# Fitting a nanobody to a bacterial acetyltransferase

Let's begin with the surface our nanobody covers, a patch of helices, strands and loops on a bacterial GCN5-like N-acetyltransferase. Aromatic side chains mingle here with charged ones, many of them acidic.

Here is the target: MPDMLVKLYDLPDNGALLERLRGEGITVKRAMTGDKQAIVDFVGHHFTDSWRNECETAFSPLPVHCYIAVKEGSVIGFACHDVVMKNFFGPTGVLDDYRGLGIGKALLLECLSAMRQNGYGYAIIGWVEDALPFYEKCVGAIAIPDSFPGVFRDMIKLG

And here is the starting nanobody: QVQLVETGGGLVQAGGSLRLSCATSGFTLSDYTAGWYRQAPGKERELVASIDPLGFLDYADSVKGRFTISRDNAKNTISLEMNSLKPDDTAVYYCNIYSGRQALFGNWGQGTQVTVSS

Here is the predicted structure of the unmutated complex.
């Protein structure tokens, strides 16, 4: 299961998608530091503890390296960048009931656009298993040969 | 055609044990992060335990030391051994797979009911 490379100079525009989501009552925005605990708890509750730890790291820098999707005052999705490694996108997740609406793409594009504005020419999407077609379609991502387990090999096994 | 089928639920007394099983087909199990989730009435679905392709384990704090996730790639099976069960563990339990870094897709089955009586 490879990592993938993204050419940040070829990103599609996100404006129309963001506007459509707003029409459905969904806002995609950079997280604010005051919402840190709510967002970190959302990630740990719905996904994994290791993603909770990474998401928490996203709140150390300014601007915050976390984007969220919000509906009716509730977080329904998130994405981080530059948390597992510099230049990496992820982790990212959307609640089951809100999948298939383009939220994952909107979060992805907001994070990648922020990375481009920070001066990156390329970004890495790490550990892409079943999402390979999604990243290829959304941002023209290219699989990196022989990249598994790559940098994730250095994680301490927790038993 | 990805399929995940949960079995092994039932009624058990507090302090008892159950073993849940998830039969998988339509994909190479060892390539995915696999997890057990639960949903109590009126609550959102929450992660209970997960195992990734490298064998790293995650557990919810509420189940650490009591539950053990395991994977048998030869049998395409994911298991959850649940010990020292409490009434608060009462829920429908689901298995699912996801990529290690993105939770953007998924099909939830019917799950298996676990009921822990006091």
């Amino acid at each position: 299961m490879p990592d993938m490379l993204v050419k940040l100079y070829d990103l599609p525009d996100n404006g129309a998608l963001l506007e459509r989501l707003r029409g459905e009552g969904i806002t995609v925005k950079r997280a604010m530091t005051g919402d840190k605990q709510a967002i970190v708890d959302f990630v740990g509750h719905h996904f994994t503890d290791s993603w909770r730890n990474e998401c928490e790291t996203a709140f150390s820098p300014l601007p915050v390296h976390c984007y969220i999707a919000v509906k009716e005052g509730s977080v329904i999705g998130f994405a981080c960048h530059d948390v597992v490694m510099k230049n990496f996108f992820g982790p990212t997740g959307v609640l089951d009931d809100y999948r298939g609406l383009g939220i994952g793409k909107a979060l992805l594009l907001e994070c990648l656009s922020a990375m481009r504005q920070n001066g990156y020419g390329y970004a890495i999407i790490g550990w892409v298993e079943d999402a390979l077609p999604f990243y290829e379609k959304c941002v023209g991502a290219i699989a990196i040969p022989d990249s598994f387990p790559g940098v994730f090999r250095d994680m301490i096994k927790l038993g | 055609q990805v399929q995940l089928v949960e079995t092994g639920g039932g009624l058990v007394q507090a302090g008892g044990s159950l073993r849940l099983s998830c039969a998988t087909s339509g994909f190479t199990l060892s390539d995915y992060t696999a997890g057990w989730y639960r949903q109590a009435p009126g609550k959102e679905r929450e992660l209970v335990a997960s195992i990734d392709p490298l064998g790293f384990l995650d557990y919810a704090d509420s189940v650490k030391g009591r539950f053990t996730i395991s994977r048998d790639n030869a049998k395409n099976t994911i298991s959850l051994e649940m010990n020292s069960l409490k009434p608060d563990d009462t829920a429908v339990y689901y298995c699912n797979i996801y990529s290690g870094r993105q939770a953007l897709f998924g099909n939830w089955g019917q799950g298996t009911q676990v009921t822990v009586s006091s």

Residues are numbered sequentially along each chain, without an antibody numbering scheme. All structures and outcomes come from computation, and none from experiment. A script chooses the substitutions, applying them each time to the best design so far.

## 1. Y98V and F105E

We start with Y98V and F105E in the binder's CDR3 loop, and the design ranks worse. Losing two aromatic rings may cost useful surface, but neither design can be placed reliably on the target. We keep the starting sequence.

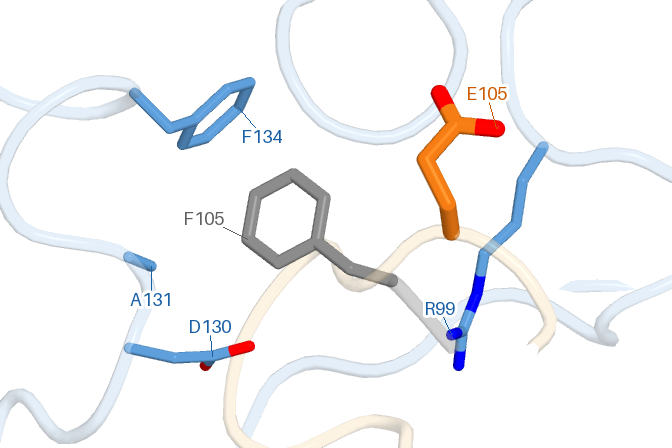
F105E is shown with target R99, D130, A131 and F134, with the old side chain gray, the new one orange and the target residues blue. In every panel, a dashed line is a polar contact in that particular model; the text goes by what most predictions agree on, which may be fewer bonds.

## 2. F56G

Removing a CDR2 side chain with F56G leaves the ranking about level. There is still no dependable picture of the complex, and the phenylalanine stays.

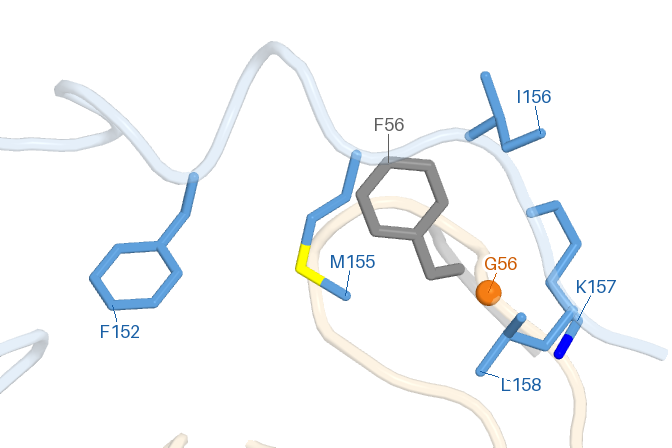
F56G appears with target M155, K157 and L158.

## 3. Y98R

Back in CDR3, Y98R makes little difference to predicted binding. Where the new positive charge would sit is uncertain, and we retain the tyrosine.

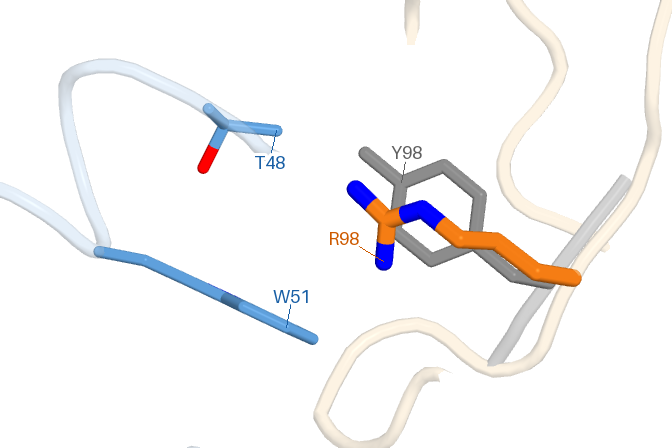
Y98R is drawn with target T48 and W51.

## 4. L57I

With L57I in CDR2, the design ranks about the same. This only moves a branch in a hydrophobic side chain, leaves the placement unresolved and is not adopted.

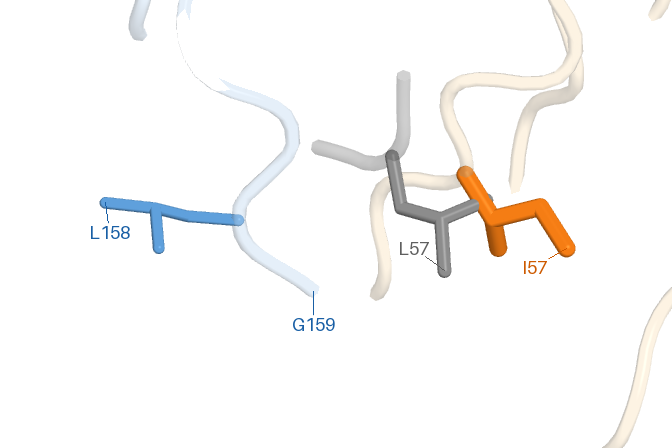
L57I is shown with target L158 and G159.

## 5. Y32V and L104R

Pairing Y32V in CDR1 with L104R in CDR3 is roughly neutral by the score. Without trustworthy contacts, we cannot say whether both are harmless or they cancel out. Neither is kept.

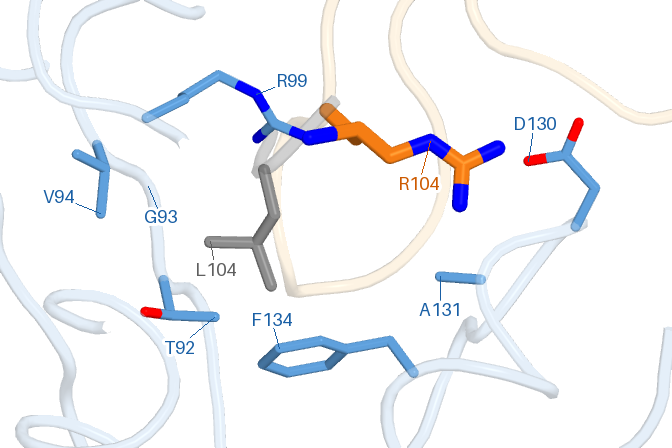
L104R appears with target V94, R99, D130 and F134.

## 6. L104D

On its own, L104D in CDR3 gives a poorer predicted binder. A carboxylate may be unwelcome here, though the placement is too uncertain to show why. Leucine stays.

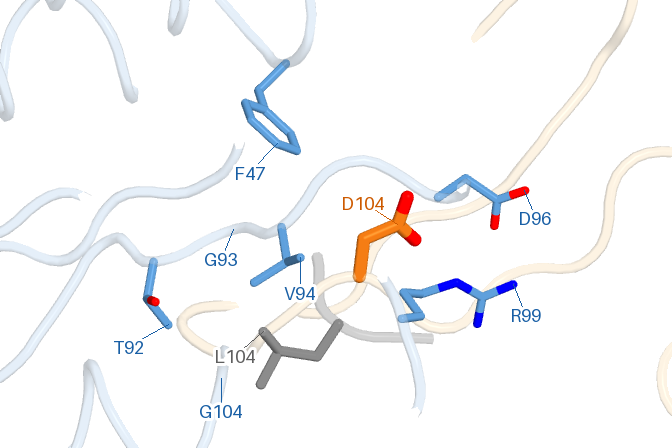
L104D is drawn with target F47, V94, D96 and R99.

## 7. G106W

Next comes G106W in CDR3, which is predicted to boost binding. For the first time, the nanobody has a credible position on the target. The tryptophan lies against target F47 and D96 and hydrogen-bonds to the backbone of target V94. Its broad ring and hydrogen-bond donor plausibly anchor the loop as glycine could not. We carry it forward.

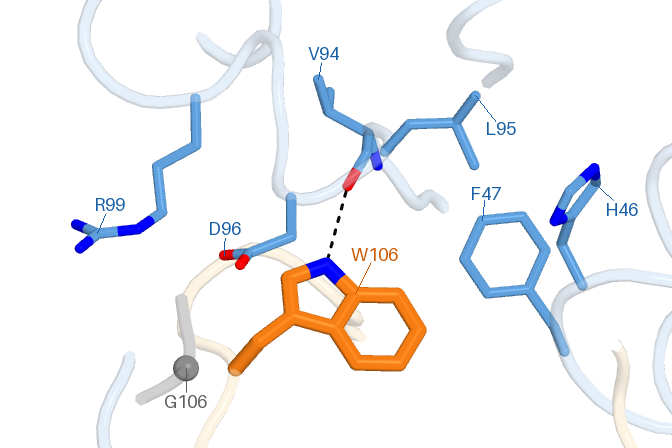
G106W is shown with target F47, V94, D96 and R99.

## 8. R101Y

The CDR3 substitution R101Y is inferior by the score. Arginine sits against target W51, W127 and F152 and forms a salt bridge with target E54, while its backbone bonds to those of target T92 and W127. With tyrosine, the placement becomes uncertain, perhaps because a neutral ring cannot replace that charge pair. We keep arginine.

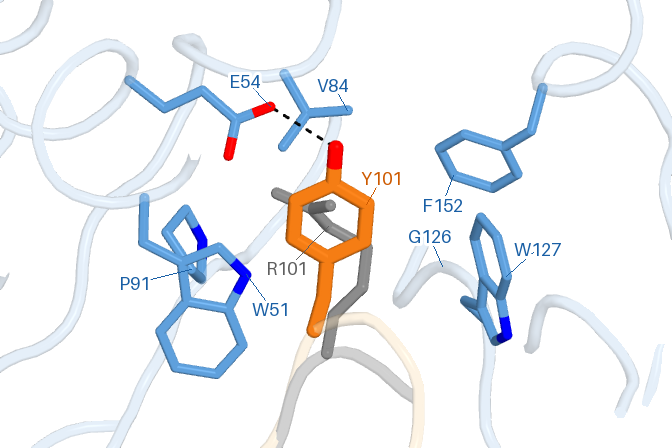
R101Y appears with target W51, E54, W127 and F152.

## 9. L104D

Now L104D returns, this time alongside binder W106, and ranks far worse. Leucine touches target G93, V94 and F134, whereas the aspartate design has no reliable placement. Burying a charge against this nonpolar patch is probably costly, so leucine remains.

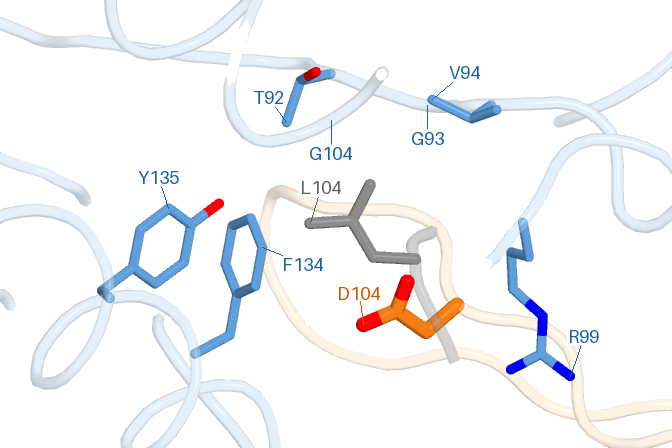
L104D is drawn with target G93, V94 and F134.

## 10. F105M

One position along, F105M is predicted to diminish binding sharply. Phenylalanine rests on target D130, A131 and F134; with methionine, the complex is no longer well defined. Hydrophobicity alone seems insufficient, and the flat, rigid ring may be what matters. We retain it.

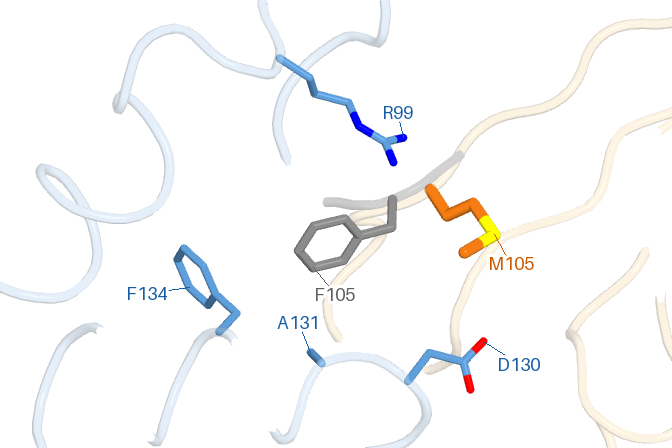
F105M is shown with target D130, A131 and F134.

## 11. D31R and G100P

Together, D31R in CDR1 and G100P in CDR3 make a better predicted binder. Aspartate puts a negative charge near target E129, while arginine packs against that residue, presumably relieving repulsion. Glycine only grazes the target, whereas proline meets target W127 and E129 and makes a backbone hydrogen bond to target W51. It may also stiffen the loop. We cannot divide the credit, and both go forward.

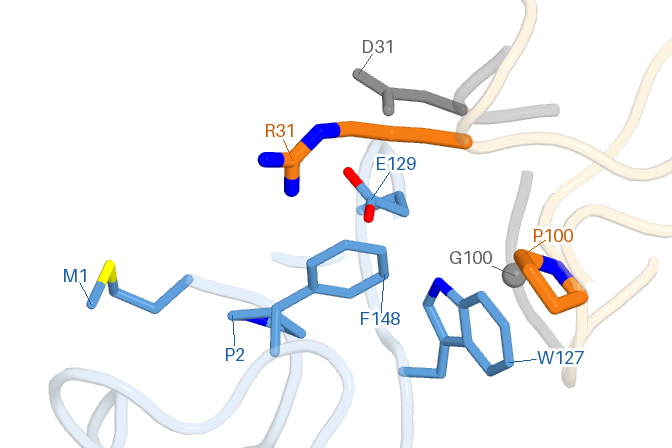
G100P and D31R appear with target W127, E129 and F148.

## 12. F56Y

Adding a hydroxyl in CDR2 with F56Y proves superior by the score. Phenylalanine just brushes target S50, K157 and L158, while tyrosine settles against target M155 and K157. Nearby, binder L54 reaches target L158 and the backbone of binder G55 bonds to target K157, although binder S99 loses a hydrogen bond to target D130. A closer fit of CDR2 may explain the gain, and we keep the tyrosine.

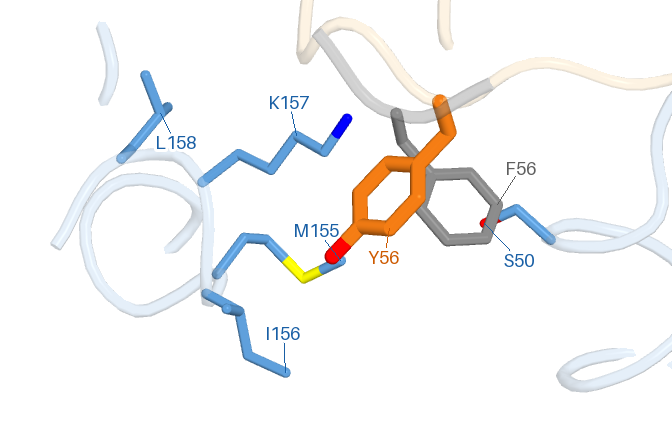
F56Y is drawn with target M155, K157 and L158.

## 13. T33N and D58L

The design combining T33N in CDR1 with D58L in CDR2 ranks better. Asparagine rests on target T48, which threonine hardly reaches. Leucine gives up aspartate's hydrogen bond to the backbone of target D49, but removes a like charge beside that residue and extends the packing from target T48 and D49 to G44.

Elsewhere, binder L47 gains contact with target H45 and H46, and binder S50 bonds to the backbone of target F47, while some other CDR2 contacts lapse. Charge relief may contribute, though neither substitution is tested alone. Both join the best design so far.

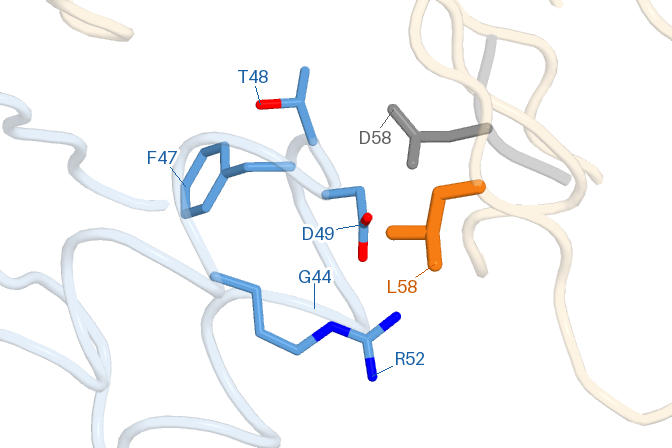
D58L is shown with target G44, T48 and D49.

## 14. R31F

In CDR1, R31F is predicted to diminish binding. By now, the arginine touches target E129 and F148 and forms a salt bridge with that glutamate. Phenylalanine keeps both neighbours and adds target W127, but the extra packing apparently cannot repay the lost charge pair. Arginine stays.

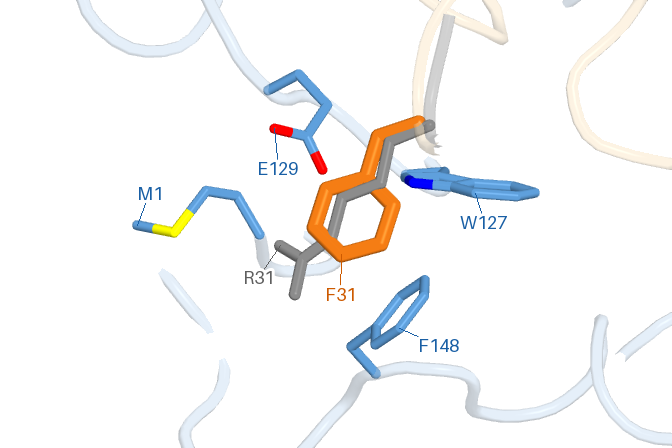
R31F appears with target W127, E129 and F148.

## 15. Y98F and P100L

Two CDR3 substitutions, Y98F and P100L, yield a much poorer predicted binder. Phenylalanine keeps tyrosine's contacts with target F47 and W51 and adds T48. Leucine preserves proline's contacts with target W51 and W127 but trades E129 for F152.

These modest shifts hardly explain so large a drop. Binder framework residues Y37 and L47 also lose their hold around target H45 and H46, so the nanobody may sit differently. We adopt neither substitution.

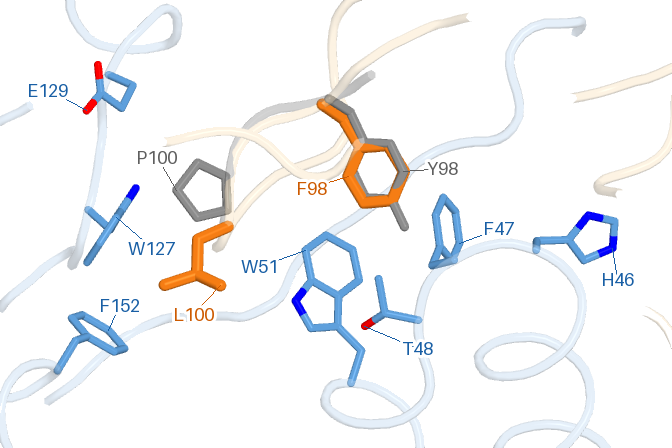
P100L and Y98F are drawn with target F47, W51, W127, E129 and F152.

## 16. G55Y and R101I

Combining G55Y in CDR2 with R101I in CDR3 is far inferior by the score. Beforehand, glycine skims target K157, while arginine pairs with target E54, bonds to the backbone of target G90 and lies against target V84, P91, W127 and F152. Afterwards, no placement is dependable. Losing arginine is a likely cause, given design 8, but the added bulk at binder position 55 could contribute. Both are dropped.

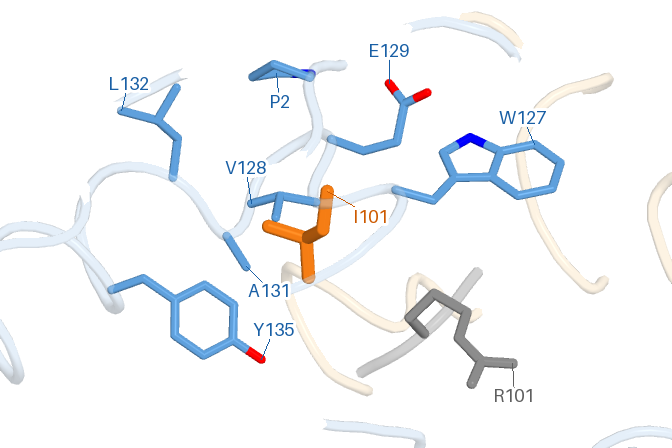
R101I, with the variant overlaid on the earlier design's pose, is shown with target W127, V128, E129 and Y135.

## 17. N33D and S99N

With N33D in CDR1 and S99N in CDR3, the design ranks far worse. Binder N33 contacts target T48, and binder S99 lightly touches target W51, V128, E129 and D130; the variant cannot be placed reliably. An extra negative charge may suit this acidic surface badly, or the larger asparagine may crowd CDR3. Neither is kept.

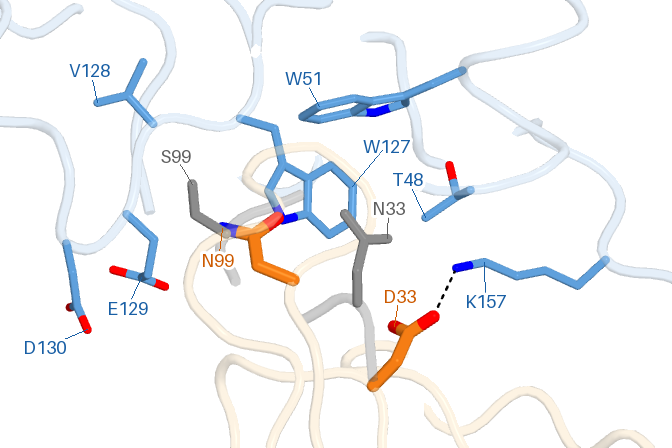
S99N and N33D appear with target T48, W51, E129 and D130.

## What this target wants

The best design overall is design 13, carrying D31R, T33N, F56Y, D58L, G100P and G106W. It ranks far better than the start and has a confidently modelled interface.

Its sequence is: QVQLVETGGGLVQAGGSLRLSCATSGFTLSRYNAGWYRQAPGKERELVASIDPLGYLLYADSVKGRFTISRDNAKNTISLEMNSLKPDDTAVYYCNIYSPRQALFWNWGQGTQVTVSS

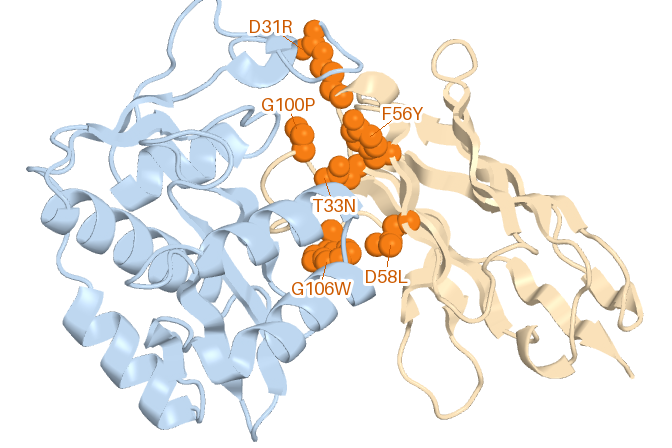
The whole final complex shows the target in pale blue and the binder in pale orange, with side chains that differ from the start as orange spheres.

The predictions favor an interface centred on the binder's CDR3, whose backbone pairs with target T92 and V94. They favor arginine at binder position 101 to reach target E54, leucine at 104 and phenylalanine at 105 against target F134, and tryptophan at 106 against target F47. Binder Y98 and P100 are preferred around target W51, although their separate contributions remain uncertain.

Around that core, the models favor a positive side chain at binder position 31 beside target E129, tyrosine at 56 by target K157, and the uncharged pair of binder N33 and L58 near target T48 and D49. They argue against placing acidic side chains beside the target's carboxylates or on its nonpolar patch, giving up the ring at binder position 105, or trading either salt-bridging arginine for hydrophobic bulk.